# A helical minibinder against an Ltp family lipoprotein

The surface covered by the binder was rich in methionine, with tyrosines and glutamines along its helices and histidines and charged residues in the adjoining loops. It belonged to an Ltp family lipoprotein from Lysinibacillus, possibly a single domain of it. The 93-residue binder met it with its first and third helices.

Target sequence: MENAPREHKLALQKAEQYAEMMSMSKAGIYDQLISEHGEKFPTDAAQFAIDNIVFDWKANALAKAEQYAEMMSMSNQAIYEQLISQHGEKFTAEEAQYAIDNLK

Starting binder: MREKVEMLLARIVVVMDKIAKKDPSFKEFFEKMEEKLEEVAEKNPSEEVFKEFLKMFMILSDLMEAVDKGDEEKIEKLKKELEDVLEVLEKFL

Folding the sequences together gives this model.
Amino acid sequence: MENAPREHKLALQKAEQYAEMMSMSKAGIYDQLISEHGEKFPTDAAQFAIDNIVFDWKANALAKAEQYAEMMSMSNQAIYEQLISQHGEKFTAEEAQYAIDNLK
Amino acid sequence: MREKVEMLLARIVVVMDKIAKKDPSFKEFFEKMEEKLEEVAEKNPSEEVFKEFLKMFMILSDLMEAVDKGDEEKIEKLKKELEDVLEVLEKFL
């Protein structure tokens, strides 16, 4: 019987928490998991988490877009750019476009 | 709401670390900023604080890009925006 290492299971659990509570992108969660001032998981554990998490990333992009629209009064273009920013939310272009198309 | 504010603070800290690794001149400023953010999050984990933290996260994302590009004018503007958010946050202490 094959068993995932404890840190792999913990990384997946944390990834699910970020996806659920913070409406984060898959790539943004990876960054948070491995960061020295973040969760500090080994990269193999973080990769395991990303490879195994099941979540609706388009729904998260939309939820995050709604948050920016409501809280920051941002234009659709500004929201799109923040959603795909490699220093920001790190959603894919497809996910961000879905969010903009379904906003409001 | 306390948990969401704390998790967003954790995201902010990660971005601050990335910026400080690229440009160490930010290290002292971010250390002081982090202390204040932690104090605010402890004392007032509210939706209003969450909104200011989200604004700060967005500004920090832009700041990292400006630092990557060496855009000194934008760096100065974004630092001022961070200071303005910090002033707003002090009202929640």

All structures and binding effects here came from computation rather than measurement. Each round made one or two swaps in the incumbent, the best binder so far, and was judged against it.

## Round 1

Phenylalanine 50, in the binder's third helix, was changed to histidine. It had rested against the target's Met22, Gln67 and Met71. In the presence of the swap, predicted binding appeared diminished, and the starting design remained the incumbent. His50 made no lasting contact, probably because its smaller, more polar ring suited the methionines poorly.

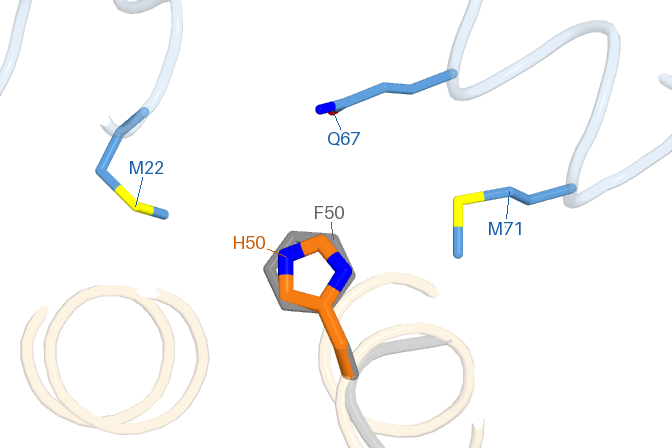
Phenylalanine 50 to histidine near Met22, Gln67 and Met71, with the old side chain gray, the new one orange and target residues blue. Only one of the repeated predictions is pictured each time, with dashes for its possible hydrogen bonds; the text goes by what most predictions agree on, which may be fewer bonds.

## Round 2

Lysine 55, which lay against the target's Met72, became arginine. If this swap were made, binding would probably be untouched, so the incumbent stayed. Arg55 kept the contact, suggesting that either long side chain could cover the methionine.

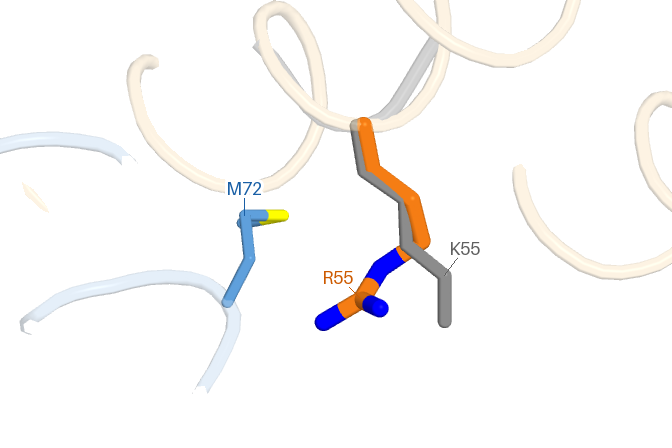
Lysine 55 to arginine beside the target's Met72.

## Round 3

Phenylalanine 57, lying over the target's loop residue Gly88, became tyrosine. With this swap, predicted binding weakened, and it was dropped. Tyr57 kept the contact and added a hydrogen bond to the Gly88 backbone. That bond may not have repaid the cost of taking a hydroxyl out of water.

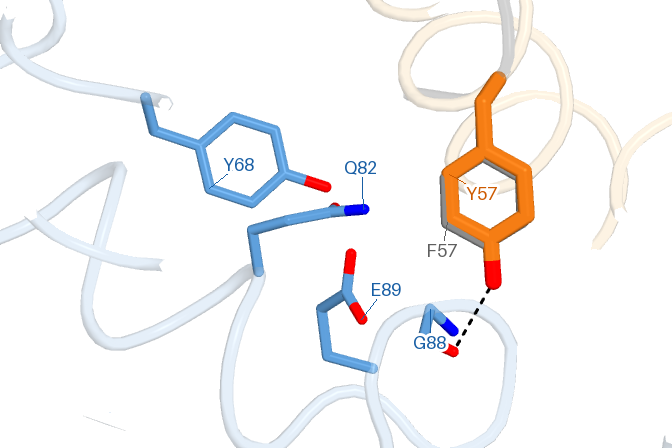
Phenylalanine 57 to tyrosine among the target's Tyr68, Gln82, Gly88 and Glu89.

## Round 4

Glutamate 3 became glutamine, and aspartate 68 became tyrosine. The glutamate had touched the target's Met21 and hydrogen-bonded to its Gln17, while the aspartate had hydrogen-bonded to its His87. In the presence of both swaps, modelled binding appeared unaffected, and neither was kept. The new residues still touched Met21 and His87, respectively, but both hydrogen bonds were gone, suggesting that neither was essential.

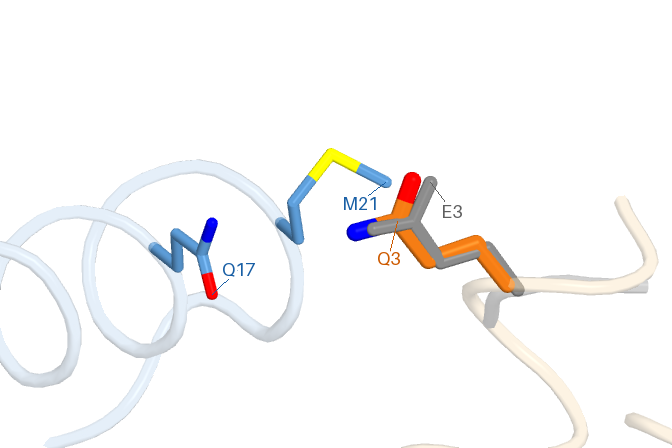
Glutamate 3 to glutamine near the target's Gln17 and Met21.

## Round 5

Glutamate 3 became histidine, and alanine 10, whose backbone hydrogen-bonded to the target's Gln32, became arginine. If both swaps were made, binding would probably change little, so the incumbent stood. His3 kept only the Met21 contact. Arg10 retained the backbone bond and formed a salt bridge with the target's Glu39, but also approached its Lys14, so attraction and repulsion may have cancelled.

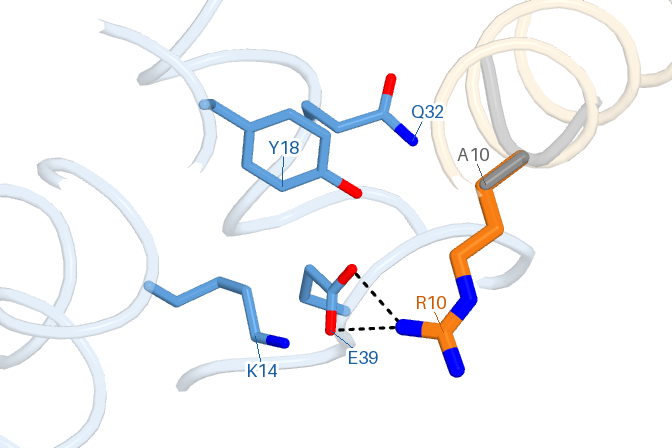
Alanine 10 to arginine among the target's Lys14, Tyr18, Gln32 and Glu39.

## Round 6

Alanine 10, with its backbone bond to the target's Gln32, and glutamate 65, which grazed the target's His87, both became isoleucine. With this pair, computed binding weakened, and it was discarded. Both isoleucines merely brushed the target, the backbone bond disappeared, and contacts shifted along the binder's first helix. Branched Ile10 may have unseated that helix, though neither swap was tested alone.

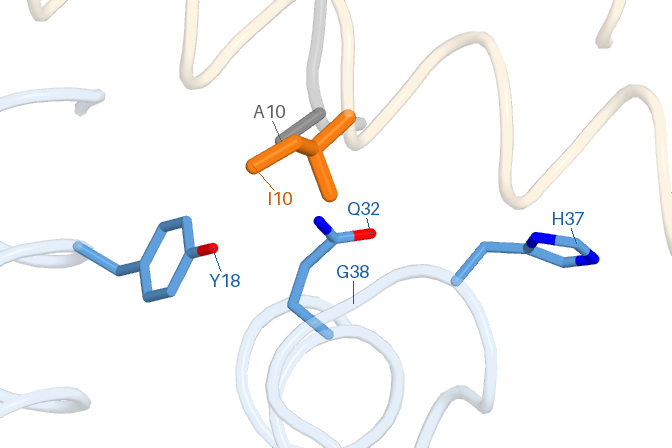
Alanine 10 to isoleucine near the target's Tyr18, Gln32, His37 and Gly38.

## Round 7

Leucine 8, against the target's Met22, became methionine, and leucine 78, in the fourth helix and without stable target contact, became tyrosine. In their presence, predicted binding appeared unaffected, and the incumbent remained. Met8 took over the Met22 contact and Tyr78 stayed off the target, consistent with a largely preserved interface.

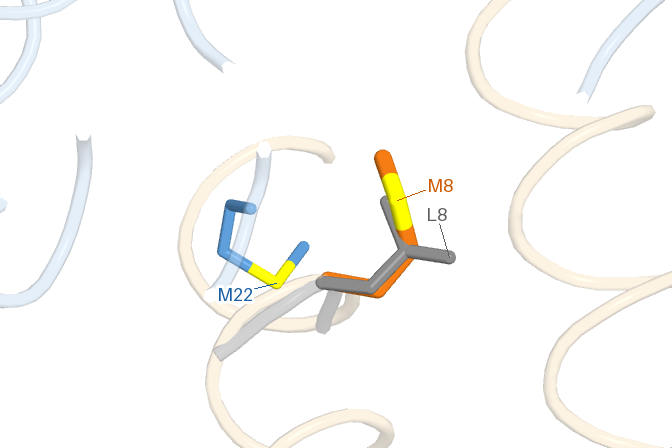
Leucine 8 to methionine beside the target's Met22.

## Round 8

Leucine 54, nestled against the target's Gln67 and Tyr68, became glutamine. If this swap were made, binding would probably be compromised, so it was not adopted. Gln54 hydrogen-bonded to Tyr68 and touched Met71, while the binder's Phe50 lost contact with Gln67. A polar amide seemed a poor substitute for leucine's hydrophobic fit.

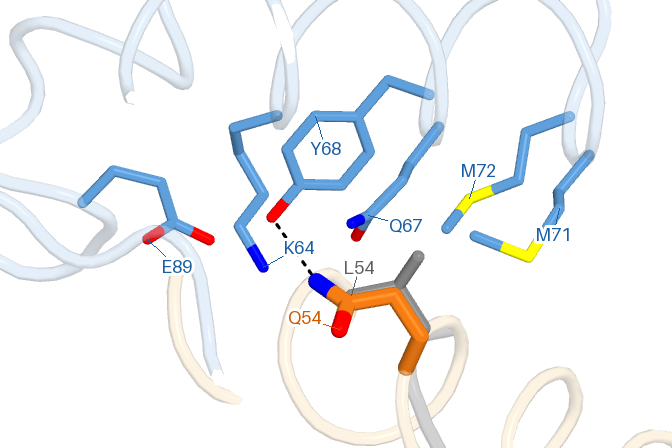
Leucine 54 to glutamine among the target's Lys64, Gln67, Tyr68, Met71, Met72 and Glu89.

## Round 9

Aspartate 17 became serine, and aspartate 62 became tyrosine. The former had hydrogen-bonded to the target's His37 but sat near its negatively charged Glu36; the latter had skimmed its Gln82. With both swaps, predicted binding improved, and this design became the incumbent.

Ser17 touched His37 without the hydrogen bond, and Tyr62 lightly met the target's Met74, Ala78 and Gln82. The binder's Lys21 lost its salt bridge to Glu36. Relief of charge repulsion at position 17 was a plausible benefit, but the credit belonged to the pair.

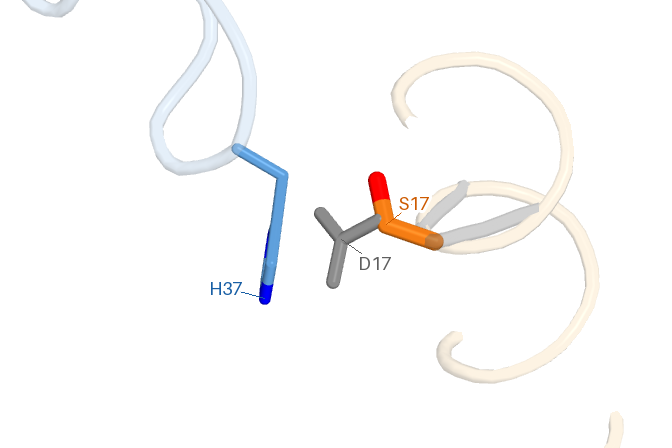
Aspartate 17 to serine beside the target's His37.

## Round 10

Methionine 64, which leaned on the target's His87, became aspartate. In the presence of this swap, modelled binding appeared enhanced, and it joined the incumbent. Asp64 kept the contact and added a hydrogen bond to His87. The binder's Asp68 gave up its own bond to that histidine but, along with Glu65, settled against it. A carboxylate at position 64 may have been a better-placed partner for the polar ring.

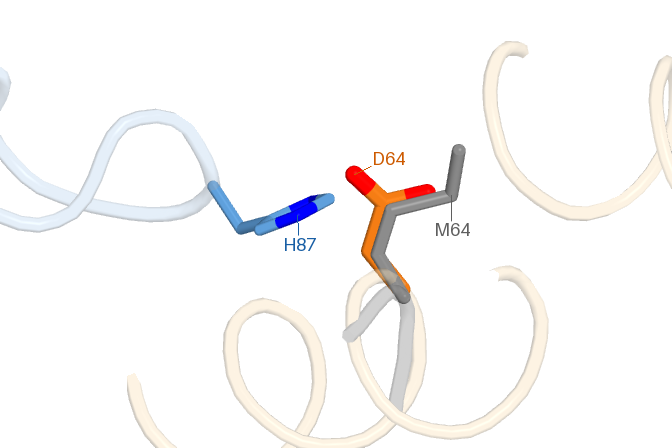
Methionine 64 to aspartate beside the target's His87.

## Round 11

Arginine 11 became methionine, and valine 14 became glutamine. The arginine had touched the target's Met24 and, though close to its Lys64, formed a salt bridge with its Glu89. The valine had lain against the target's Gln32 and Ser35. If both swaps were made, binding would probably be severely compromised, and they were rejected.

Met11 touched Met22 and Met24, and Gln14 kept the valine's partners. However, the Glu89 bridge vanished, as did one between the binder's Lys18 and the target's Asp31. Losing these charge pairs was a likely cause, though the swaps were not separated.

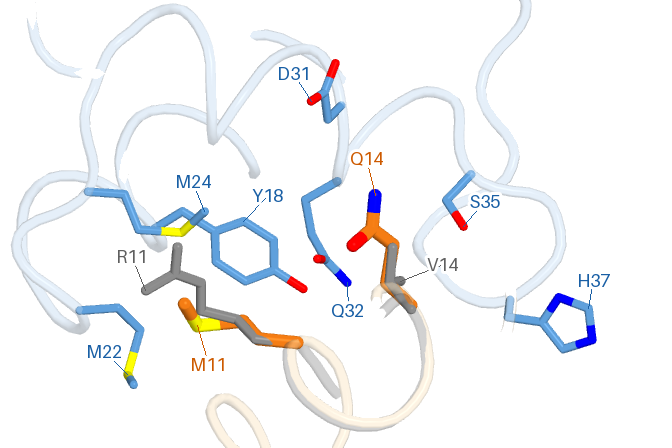
Arginine 11 to methionine and valine 14 to glutamine near the target's Tyr18, Met22, Met24, Asp31, Gln32, Ser35 and His37.

## Round 12

Glutamate 3, by now touching only the target's Met21, became aspartate. With this swap, predicted binding held steady, and the incumbent was retained. The shorter Asp3 hardly reached Met21, so this contact near the binder's tip probably contributed little.

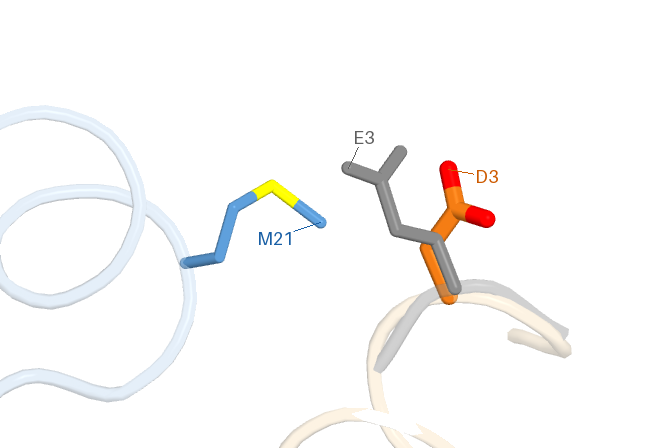
Glutamate 3 to aspartate near the target's Met21.

## Round 13

Leucine 54 became lysine, and methionine 58 became arginine. The leucine had contacted the target's Gln67, Tyr68 and Met72, and the methionine its Met72 and Met74. In their presence, computed binding appeared greatly diminished, and both were dropped.

Lys54 hydrogen-bonded to Gln67 and touched Met71, Arg58 kept the methionine's partners, and the binder's Phe50 lost Met71. Placing positive charges in this hydrophobic patch was probably costly. That agreed with round 8, although each swap's share was unknown.

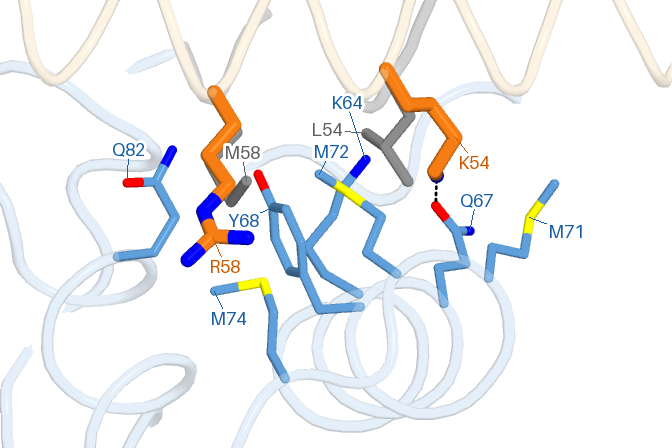
Leucine 54 to lysine and methionine 58 to arginine among the target's Lys64, Gln67, Tyr68, Met71, Met72, Met74 and Gln82.

## Round 14

Leucine 8, against the target's Met22, became glutamate, and serine 17, against its His37, became glycine. If both swaps were made, binding would probably be improved, and the pair entered the incumbent. Glu8 still lay along Met22, while Gly17 scarcely met His37. These contacts did not explain the gain or show which swap produced it.

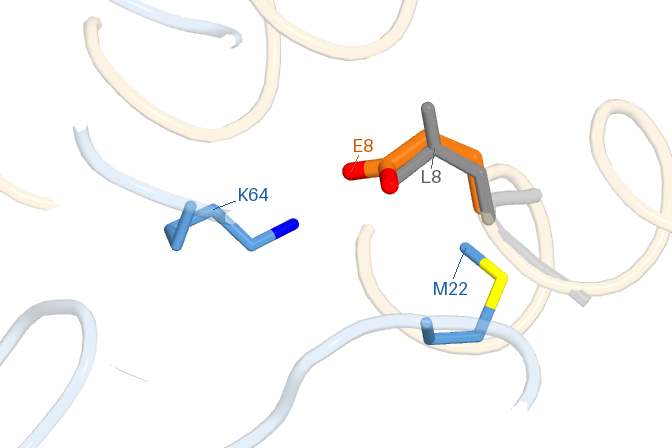
Leucine 8 to glutamate near the target's Met22 and Lys64.

## Round 15

Phenylalanine 57, covering the target's Gly88 and Glu89, became alanine, and glutamate 65, against its His87, became asparagine. With these swaps, predicted binding weakened, and the incumbent stayed. Asn65 still touched His87, but Ala57 made no lasting contact, and the binder's Ser61 lost its hydrogen bond to the His87 backbone. Removing the ring probably loosened the hold on this loop, though Asn65 may have contributed.

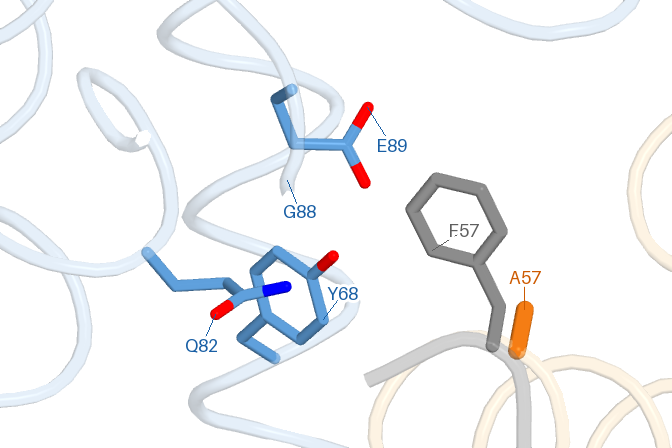
Phenylalanine 57 to alanine near the target's Tyr68, Gln82, Gly88 and Glu89.

## Round 16

Isoleucine 59, in the third helix but without persistent target contact, became leucine. In the presence of this swap, modelled binding appeared unaffected, and it was not kept. Leu59 also stayed clear of the target, as might be expected for so conservative a change.

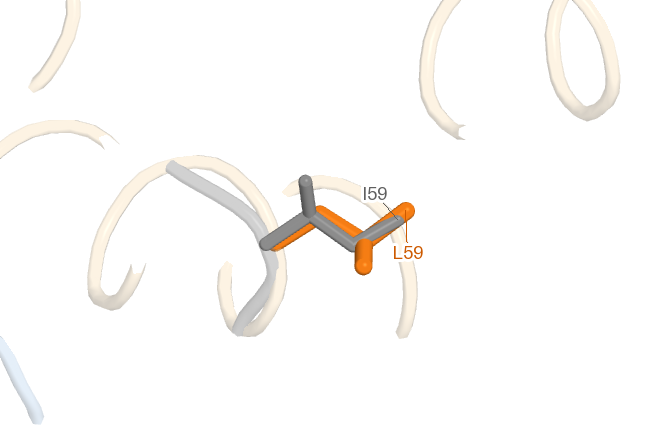
Isoleucine 59 to leucine, with no target residue close enough to be drawn.

## The final design

The best design was the incumbent from round 14. It carried leucine 8 to glutamate, aspartate 17 to glycine (by way of serine), aspartate 62 to tyrosine and methionine 64 to aspartate. It was predicted to bind far better than the start, with a confidently modelled interface.

Final binder: MREKVEMELARIVVVMGKIAKKDPSFKEFFEKMEEKLEEVAEKNPSEEVFKEFLKMFMILSYLDEAVDKGDEEKIEKLKKELEDVLEVLEKFL

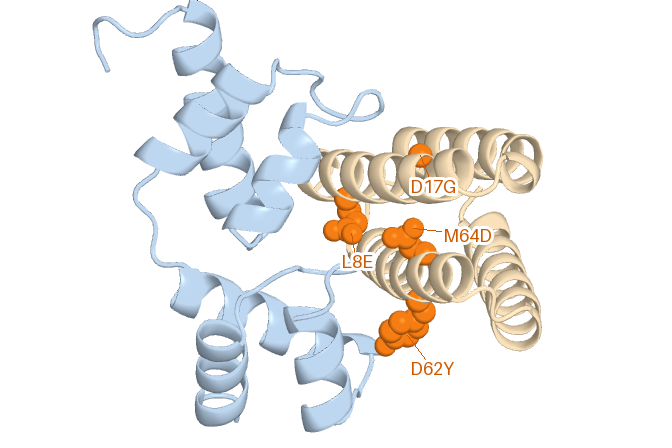
The final complex, with the target pale blue, the binder pale orange and side chains that differ from the start as orange spheres.

## What this target wanted

On the binder's third helix, the predictions favored hydrophobic side chains: Phe50 against the target's Gln67 and Met71, Leu54 and Met58 around its Tyr68 and Met72, and Phe57 over its Gly88 and Glu89. Polar replacements at 50, 54 and 57 fared worse, even where they added hydrogen bonds. The target's His87 suited polar partners, with Ser61 bonding to its backbone and Asp64 providing the only gain traced to a single swap.

On the first helix, the predictions favored keeping Arg11 and Val14, with salt bridges from Arg11 and Lys18 to the target's Glu89 and Asp31. Met7 lay against the target's Tyr18, Met21 and Met22 but was never varied. Small, uncharged residues at 17, like Glu8 and Tyr62, were favored only as parts of pairs, while positions 3, 55 and 59 tolerated the swaps tried.

The predictions argued most strongly against placing positive charges at 54 and 58 together, and against replacing Arg11 and Val14 together.